# Shaping an antibody interface against a DUF4258 domain-containing protein

The starting design is an antibody Fv that sits on its target, a DUF4258 domain-containing protein, mainly through the third loop of its heavy chain (HC) and all three loops of its light chain (LC).

Target: MKDNIYFKVKTPLYKEIRITKEYWDFVKTVKHPNMEGKEKEIIKTLKDPEFIRKSNKDERVYLYYKSTGNRYICVACKHLNGEGFIITTYITDRLKEGEEIWRKSY

Starting design: VH: QVQLVQSGAEVKKPGASVKVSCKASGYTFTDYNIHWVRQAPGQGLEWMGYIYPKNGATKYNEKFRGKATMTSDTSASTAYMELSSLRSDDTAVYYCARDNGYDAYLEYWGQGTTVTVSS VL: DIVMTQSPSTLSASVGDRVTITCKASQDISFRLAWYQQKPGKAPKLLISDVDYVKSGVPSRFSGSGSGTEFTLTISSLQPDDFATYFCQQHLGFTVTFGQGTKLEIK

Modelled complex:
């Protein structure tokens, strides 16, 4: 069933977030072409985010943020029962809506 | 509070065109896609495509490419769908619907606009 | 194109029955499946997103299950208000395909 998994990452919320190769091709070619080649940055954002917000638009969506220069990389994930999936990712200079539910301790 | 209000019913002759409007309120218009869905009498739902008002990007179901044209006016918070070269089999109810900003789950629907094409 | 096939096309049932509607996708769509209810003369209403996420205001007798290519909508104890047409919908690749619909009629 999950034979096409491109990568998966366990996050601080104890969710195993994954993406298939087919869906990654969709994200990088259709949704956000500027994310092509940024798999390592996406993985770091999921593994070691600076903060996580729960979306006000969809209560199953969690927004993982990590700084990149003067901007943020955002990895938006759907949290399902026991697992999760990347639904989109992008670089932004402003935060999406949502409620901060986790922040990295230093 | 999210509300999508569509223009009224239209009766057209074959070969004409029609432009259906969908006025949005209760949210930031540019943050969400507006989808168009048609339903011919006694038939199922047929997705036509969407427009992303922030930048005007569109995605069409290939069946409707060249038949339908989707546009928006961000200053009026209104999406439009124009059908050209109408035929009798374009007779249907046309809905606009808004997704949730992340997925194409259509949470909010307009009331529908009946377009009747008759000779 | 992803084809969504519902079965049955028409279902006759009585109040109190447990009913099941099946939706099959022509390819793996993972969790990207929703169910809609439509009554005559009205716009569709989203009931369930992400296979099994029952939307606010939807009665608890509605549930969804499945994954990959096969999905099920279940109504555990049918009520008079539930006689309607039901559609499944996929959104893989941010494009939408509806199933052909299942008309649930009073027996």

The HC meets the target loop around Lys57 and Asp58 and the neighbouring strands. The LC reaches from target Arg60, across Lys78 and Leu80, to the helix carrying Tyr23 and Phe26. Binder residues are marked HC or LC and numbered sequentially along each chain; all others belong to the target. Every structure and change in binding here is computed, not measured.

## Contacts across the binding loops

LC Arg32 rests against target Tyr23. Is LC Arg32Phe likely to enhance affinity, reduce it or leave it alone? It is predicted to reduce it sharply. No reliable pose emerges, so contacts cannot explain the loss.

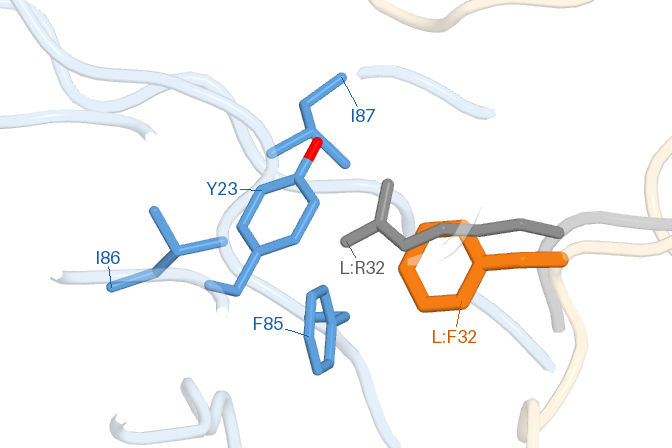
LC Arg32Phe is shown near target Tyr23, Phe85 and Ile87, with the old side chain gray, the new one orange and target residues blue. Throughout, dashed lines are the polar contacts of just the one model drawn; a bond that most other predictions lack is treated as absent in the text.

LC Tyr53 hydrogen-bonds to target Glu59 and lies against it and Arg60. With LC Tyr53Arg, is binding predicted to drop? Yes, steeply. The variant's placement is uncertain, leaving the cause open.

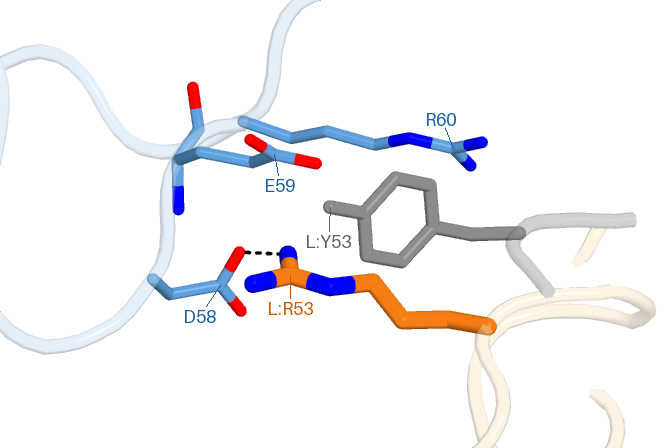
LC Tyr53Arg is shown with target Asp58, Glu59 and Arg60.

HC Tyr102 nestles among target Ser55, Lys57, Val61, Leu63 and Ile87. Does HC Tyr102Asp favour binding or disfavour it? It strongly disfavours predicted binding. There is no trustworthy pose, but a short, charged side chain probably suits this partly hydrophobic pocket poorly.

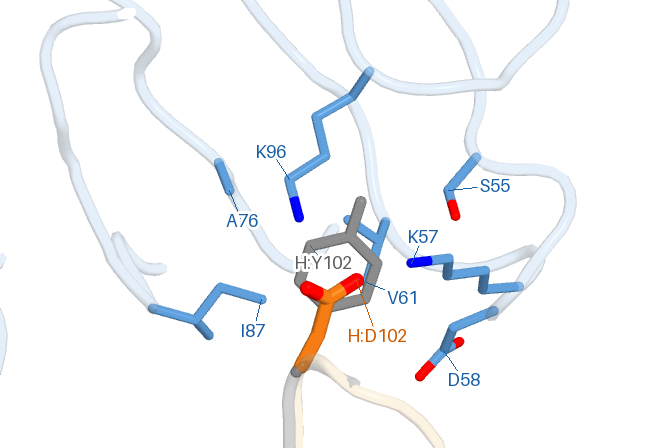
HC Tyr102Asp is laid onto the earlier design's pose, among target Lys57, Val61 and Ile87.

HC Tyr32 leans on target Lys57, while LC Phe31 covers Lys78, Leu80 and Phe85. How would you categorise HC Tyr32Phe with LC Phe31Ile? The pair is predicted to be strongly affinity-reducing. The modelled complex is unreliable, and neither mutation can be blamed separately. The starting sequence remains the working design.

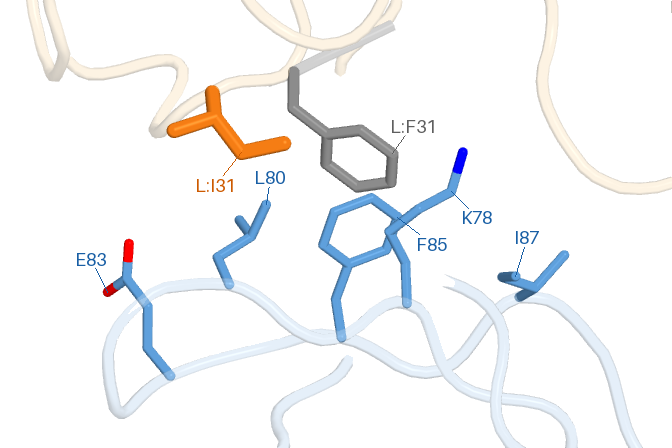
LC Phe31Ile is shown with target Lys78, Leu80 and Phe85.

## The target's helix and charged loop

LC Gly93 only grazes target Phe26. Suppose LC Gly93Leu is introduced: is binding expected to fall? No, it is predicted to rise, and the mutation joins the working design. Leucine settles against Glu22, Tyr23 and Phe26, while HC Tyr102 gains contact with Glu97. A hydrophobic side chain probably fills space that glycine leaves empty beside the helix's aromatic rings.

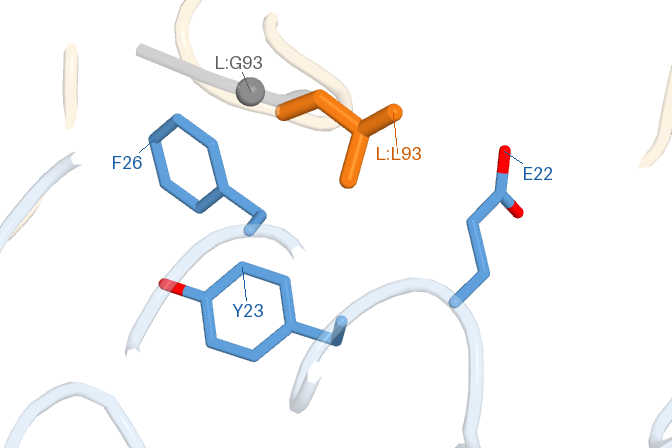
LC Gly93Leu is shown with target Glu22, Tyr23 and Phe26.

LC Tyr53 still touches target Arg60 and hydrogen-bonds to Glu59. Does LC Tyr53Arg favour or disfavour binding in this new background? Neither, it seems: predicted binding is about level, and tyrosine stays. Arginine keeps contact with Arg60 and forms salt bridges to Asp58 and Glu59, while HC Tyr102 loses its packing against Glu97. The bridges may merely offset the cost of drawing charges out of water. Evidently the same mutation can fare differently in different backgrounds.

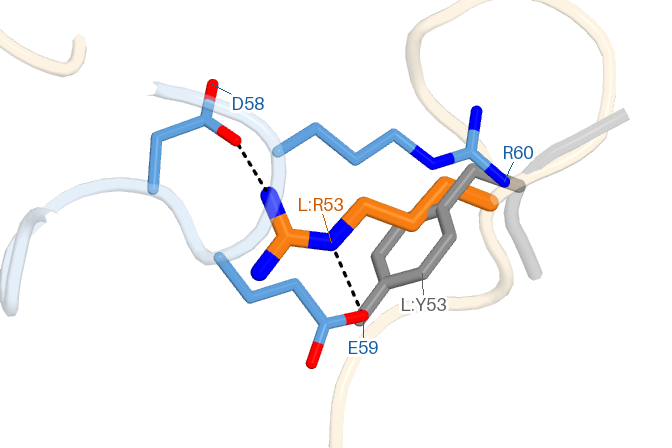
LC Tyr53Arg is shown beside target Asp58, Glu59 and Arg60.

## The strand surface and its rim

HC Tyr102 now contacts target Lys57, Val61, Leu63, Ala76 and Ile87 and hydrogen-bonds to Glu97; LC Asp28 touches Met1. Is HC Tyr102Phe with LC Asp28Glu enhancing, reducing or neutral? It reduces predicted affinity and is dropped. Phenylalanine retains most of the pocket and adds Ser55 but loses Ala76 and Glu97, while the glutamate hardly reaches Met1. The missing hydroxyl may matter, though this round does not isolate it.

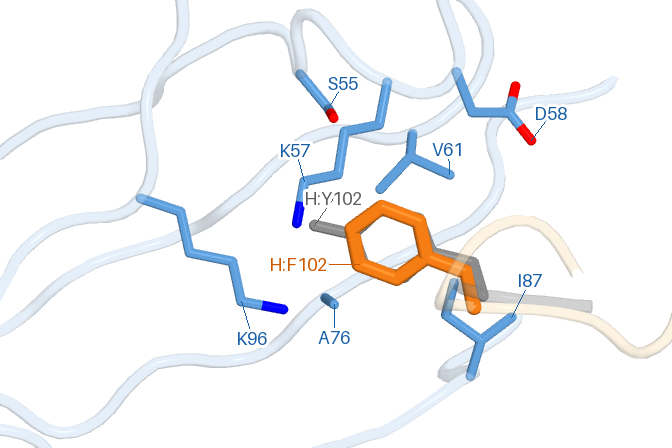
HC Tyr102Phe is shown among target Ser55, Lys57, Val61 and Ile87.

LC Phe31 spans target Lys78, Leu80 and Phe85. With LC Phe31Val alone, is binding predicted to weaken? Yes, greatly, so phenylalanine stays. Valine reaches only Leu80, although LC Arg32 picks up Phe85. Hydrophobicity seems insufficient here without the ring's reach.

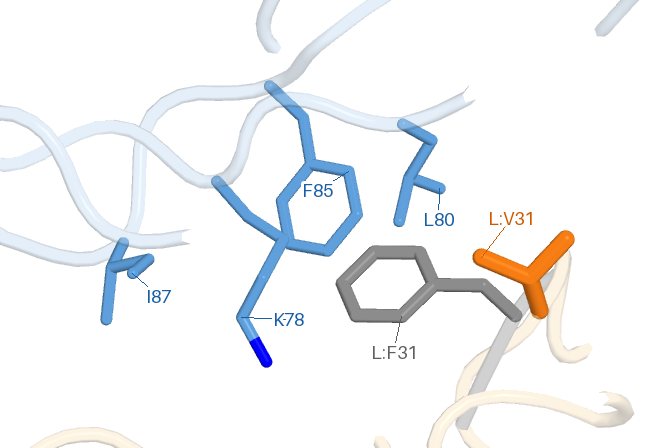
LC Phe31Val is shown with target Lys78, Leu80 and Phe85.

HC Tyr102 stretches across its pocket to target Ile87 and Glu97. Does HC Tyr102Leu help binding or hinder it? It is predicted to hinder it severely and is discarded. Leucine holds only Lys57 and Val61, probably because it lacks both tyrosine's length and its hydrogen-bonding tip.

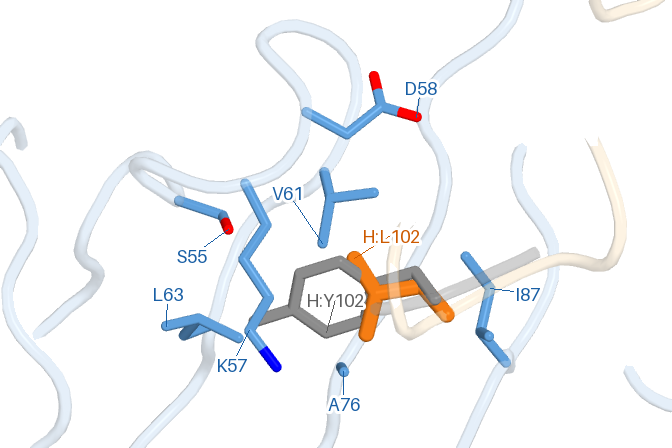
HC Tyr102Leu is shown among target Lys57, Val61, Leu63 and Ile87.

HC Tyr102 occupies that same pocket, while LC Asp50, near target Asp58, touches Leu80 and forms salt bridges with Arg60 and Lys78. How would you classify HC Tyr102Met with LC Asp50Gln? The pair is predicted to be strongly affinity-reducing and is left out. No dependable pose is available; losing the ring, the charge or both could be responsible.

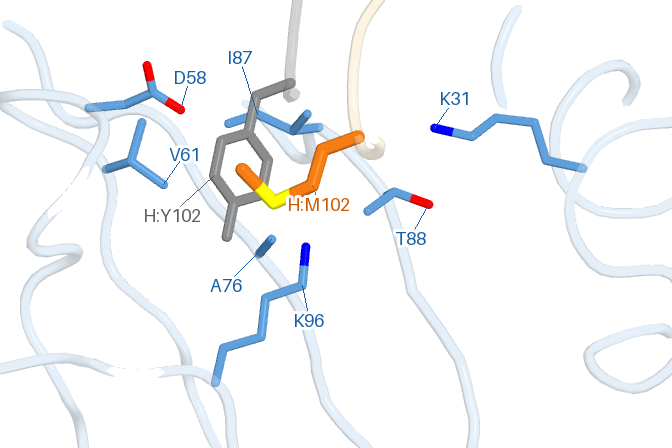
HC Tyr102Met is shown with target Lys31, Val61, Ala76 and Ile87.

HC Asp31 just brushes target Lys57, and LC Tyr53 lies along Glu59 and Arg60. Assuming HC Asp31Arg and LC Tyr53Phe are introduced, should binding drop? No, it is predicted to stay about level, and neither is kept. Arginine sits near the like-charged Lys57, while phenylalanine preserves the packing without the Glu59 hydrogen bond. That bond appears dispensable, though the two mutations could mask each other.

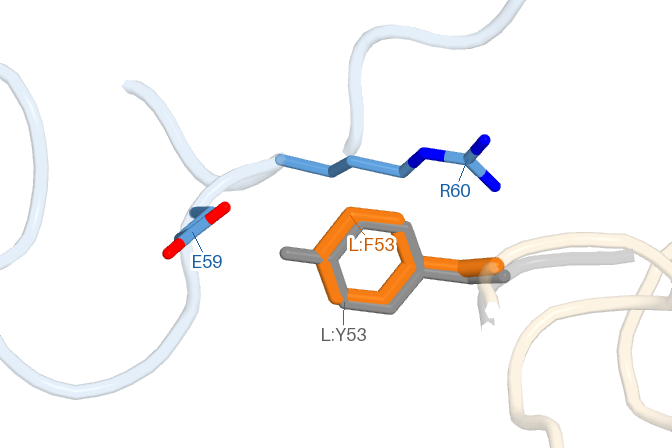
LC Tyr53Phe is shown with target Glu59 and Arg60.

## Around the LC's first and third loops

LC Leu92 makes no consistent contact with the target. Does LC Leu92Arg favour binding or disfavour it? It favours predicted binding and enters the working design. Arginine forms a salt bridge with Glu22, although HC Tyr102 loses Ala76. The long, positive side chain probably lets an idle position reach the acidic end of the helix.

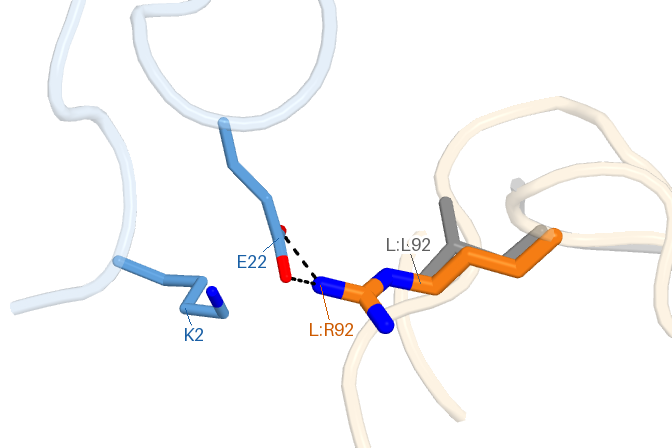
LC Leu92Arg is shown with target Lys2 and Glu22.

HC Asp31 scarcely meets target Lys57, and LC Phe31 still covers Lys78, Leu80 and Phe85. Would HC Asp31Glu with LC Phe31Leu enhance, reduce or preserve affinity? The prediction is a large reduction, so both are dropped. Glutamate remains marginal at Lys57. Leucine keeps Leu80 and gains Glu83 but gives up Lys78 and Phe85, and HC Tyr102 loses packing against Glu97. Given the valine result, the lost ring is the likelier cause, though it is not isolated here.

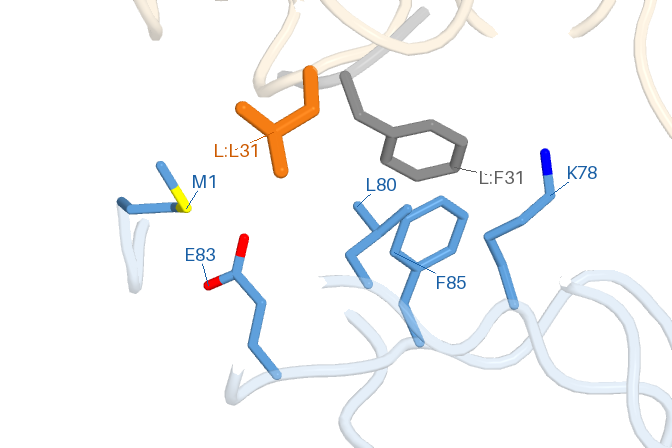
LC Phe31Leu is shown with target Lys78, Leu80, Glu83 and Phe85.

LC Ser30 skims target Phe85, and LC Arg32 now makes only glancing contact with Tyr23. If LC Ser30Asp and LC Arg32Phe arrive together, is binding predicted to drop? No, it is predicted to rise, and both are carried forward. Aspartate forms a salt bridge with Arg18 despite nearby Glu83, and phenylalanine lies against Tyr23, Phe85 and Ile87. HC Tyr102 gains contacts with Asp58 and Ala76 and a backbone hydrogen bond with target Lys31, while losing packing against Glu97.

Since LC Arg32Phe alone fares badly in the starting design, the ring's fit probably depends on LC Asp30, the mutations already kept, or both.

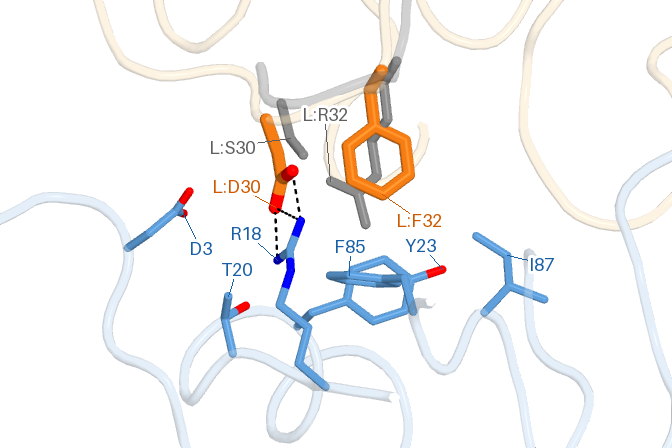
LC Ser30Asp and LC Arg32Phe are shown with target Arg18, Tyr23, Phe85 and Ile87.

## Beside target Asp58

HC Tyr105 hydrogen-bonds to target Asp58. Does HC Tyr105Glu favour or disfavour binding? It strongly disfavours predicted binding, so tyrosine stays. Glutamate forms salt bridges with Arg60 and Lys78 but sits close to Asp58, and HC Tyr102 loses its Lys31 bond and Thr88 contact. Repulsion and disturbance of the pocket probably outweigh bridges to residues that LC Asp50 already engages.

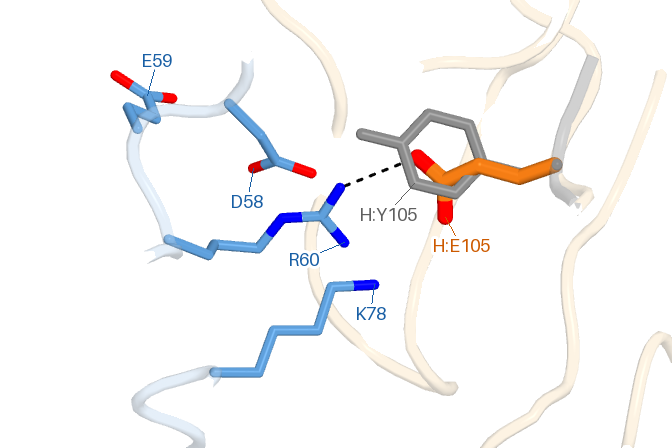
HC Tyr105Glu is shown with target Asp58, Arg60 and Lys78.

## The interface as a whole

The best design combines LC Ser30Asp, Arg32Phe, Leu92Arg and Gly93Leu. It is predicted to bind far better than the start, with a confidently modelled interface.

Final design: VH: QVQLVQSGAEVKKPGASVKVSCKASGYTFTDYNIHWVRQAPGQGLEWMGYIYPKNGATKYNEKFRGKATMTSDTSASTAYMELSSLRSDDTAVYYCARDNGYDAYLEYWGQGTTVTVSS VL: DIVMTQSPSTLSASVGDRVTITCKASQDIDFFLAWYQQKPGKAPKLLISDVDYVKSGVPSRFSGSGSGTEFTLTISSLQPDDFATYFCQQHRLFTVTFGQGTKLEIK

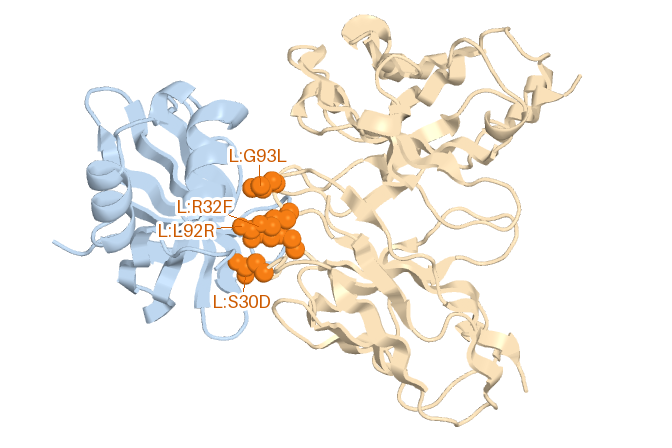
The final complex is shown with the target pale blue, the binder pale orange and side chains that differ from the start as orange spheres.

The predictions favour aromatic anchors: tyrosine at HC 102 in the pocket around target Val61, Leu63 and Ile87, and phenylalanine at LC 31 across Lys78, Leu80 and Phe85. At the target helix, they favour hydrophobic leucine at LC 93 and positive arginine at LC 92, which pairs with Glu22 and, in the final model, Asp3. In that setting, aspartate at LC 30 and phenylalanine at LC 32 are favoured as a pair.

Along the charged loop, the preferred design retains HC Tyr105 beside Asp58 and the acidic LC Asp50 and LC Asp52 facing Arg60, although neither acid is tested alone. LC 53 appears more tolerant once LC Leu93 is present. The predictions argue against replacing the anchors with smaller, nonaromatic side chains, putting an acid at HC 105, or assuming that a new salt bridge must help regardless of its neighbours.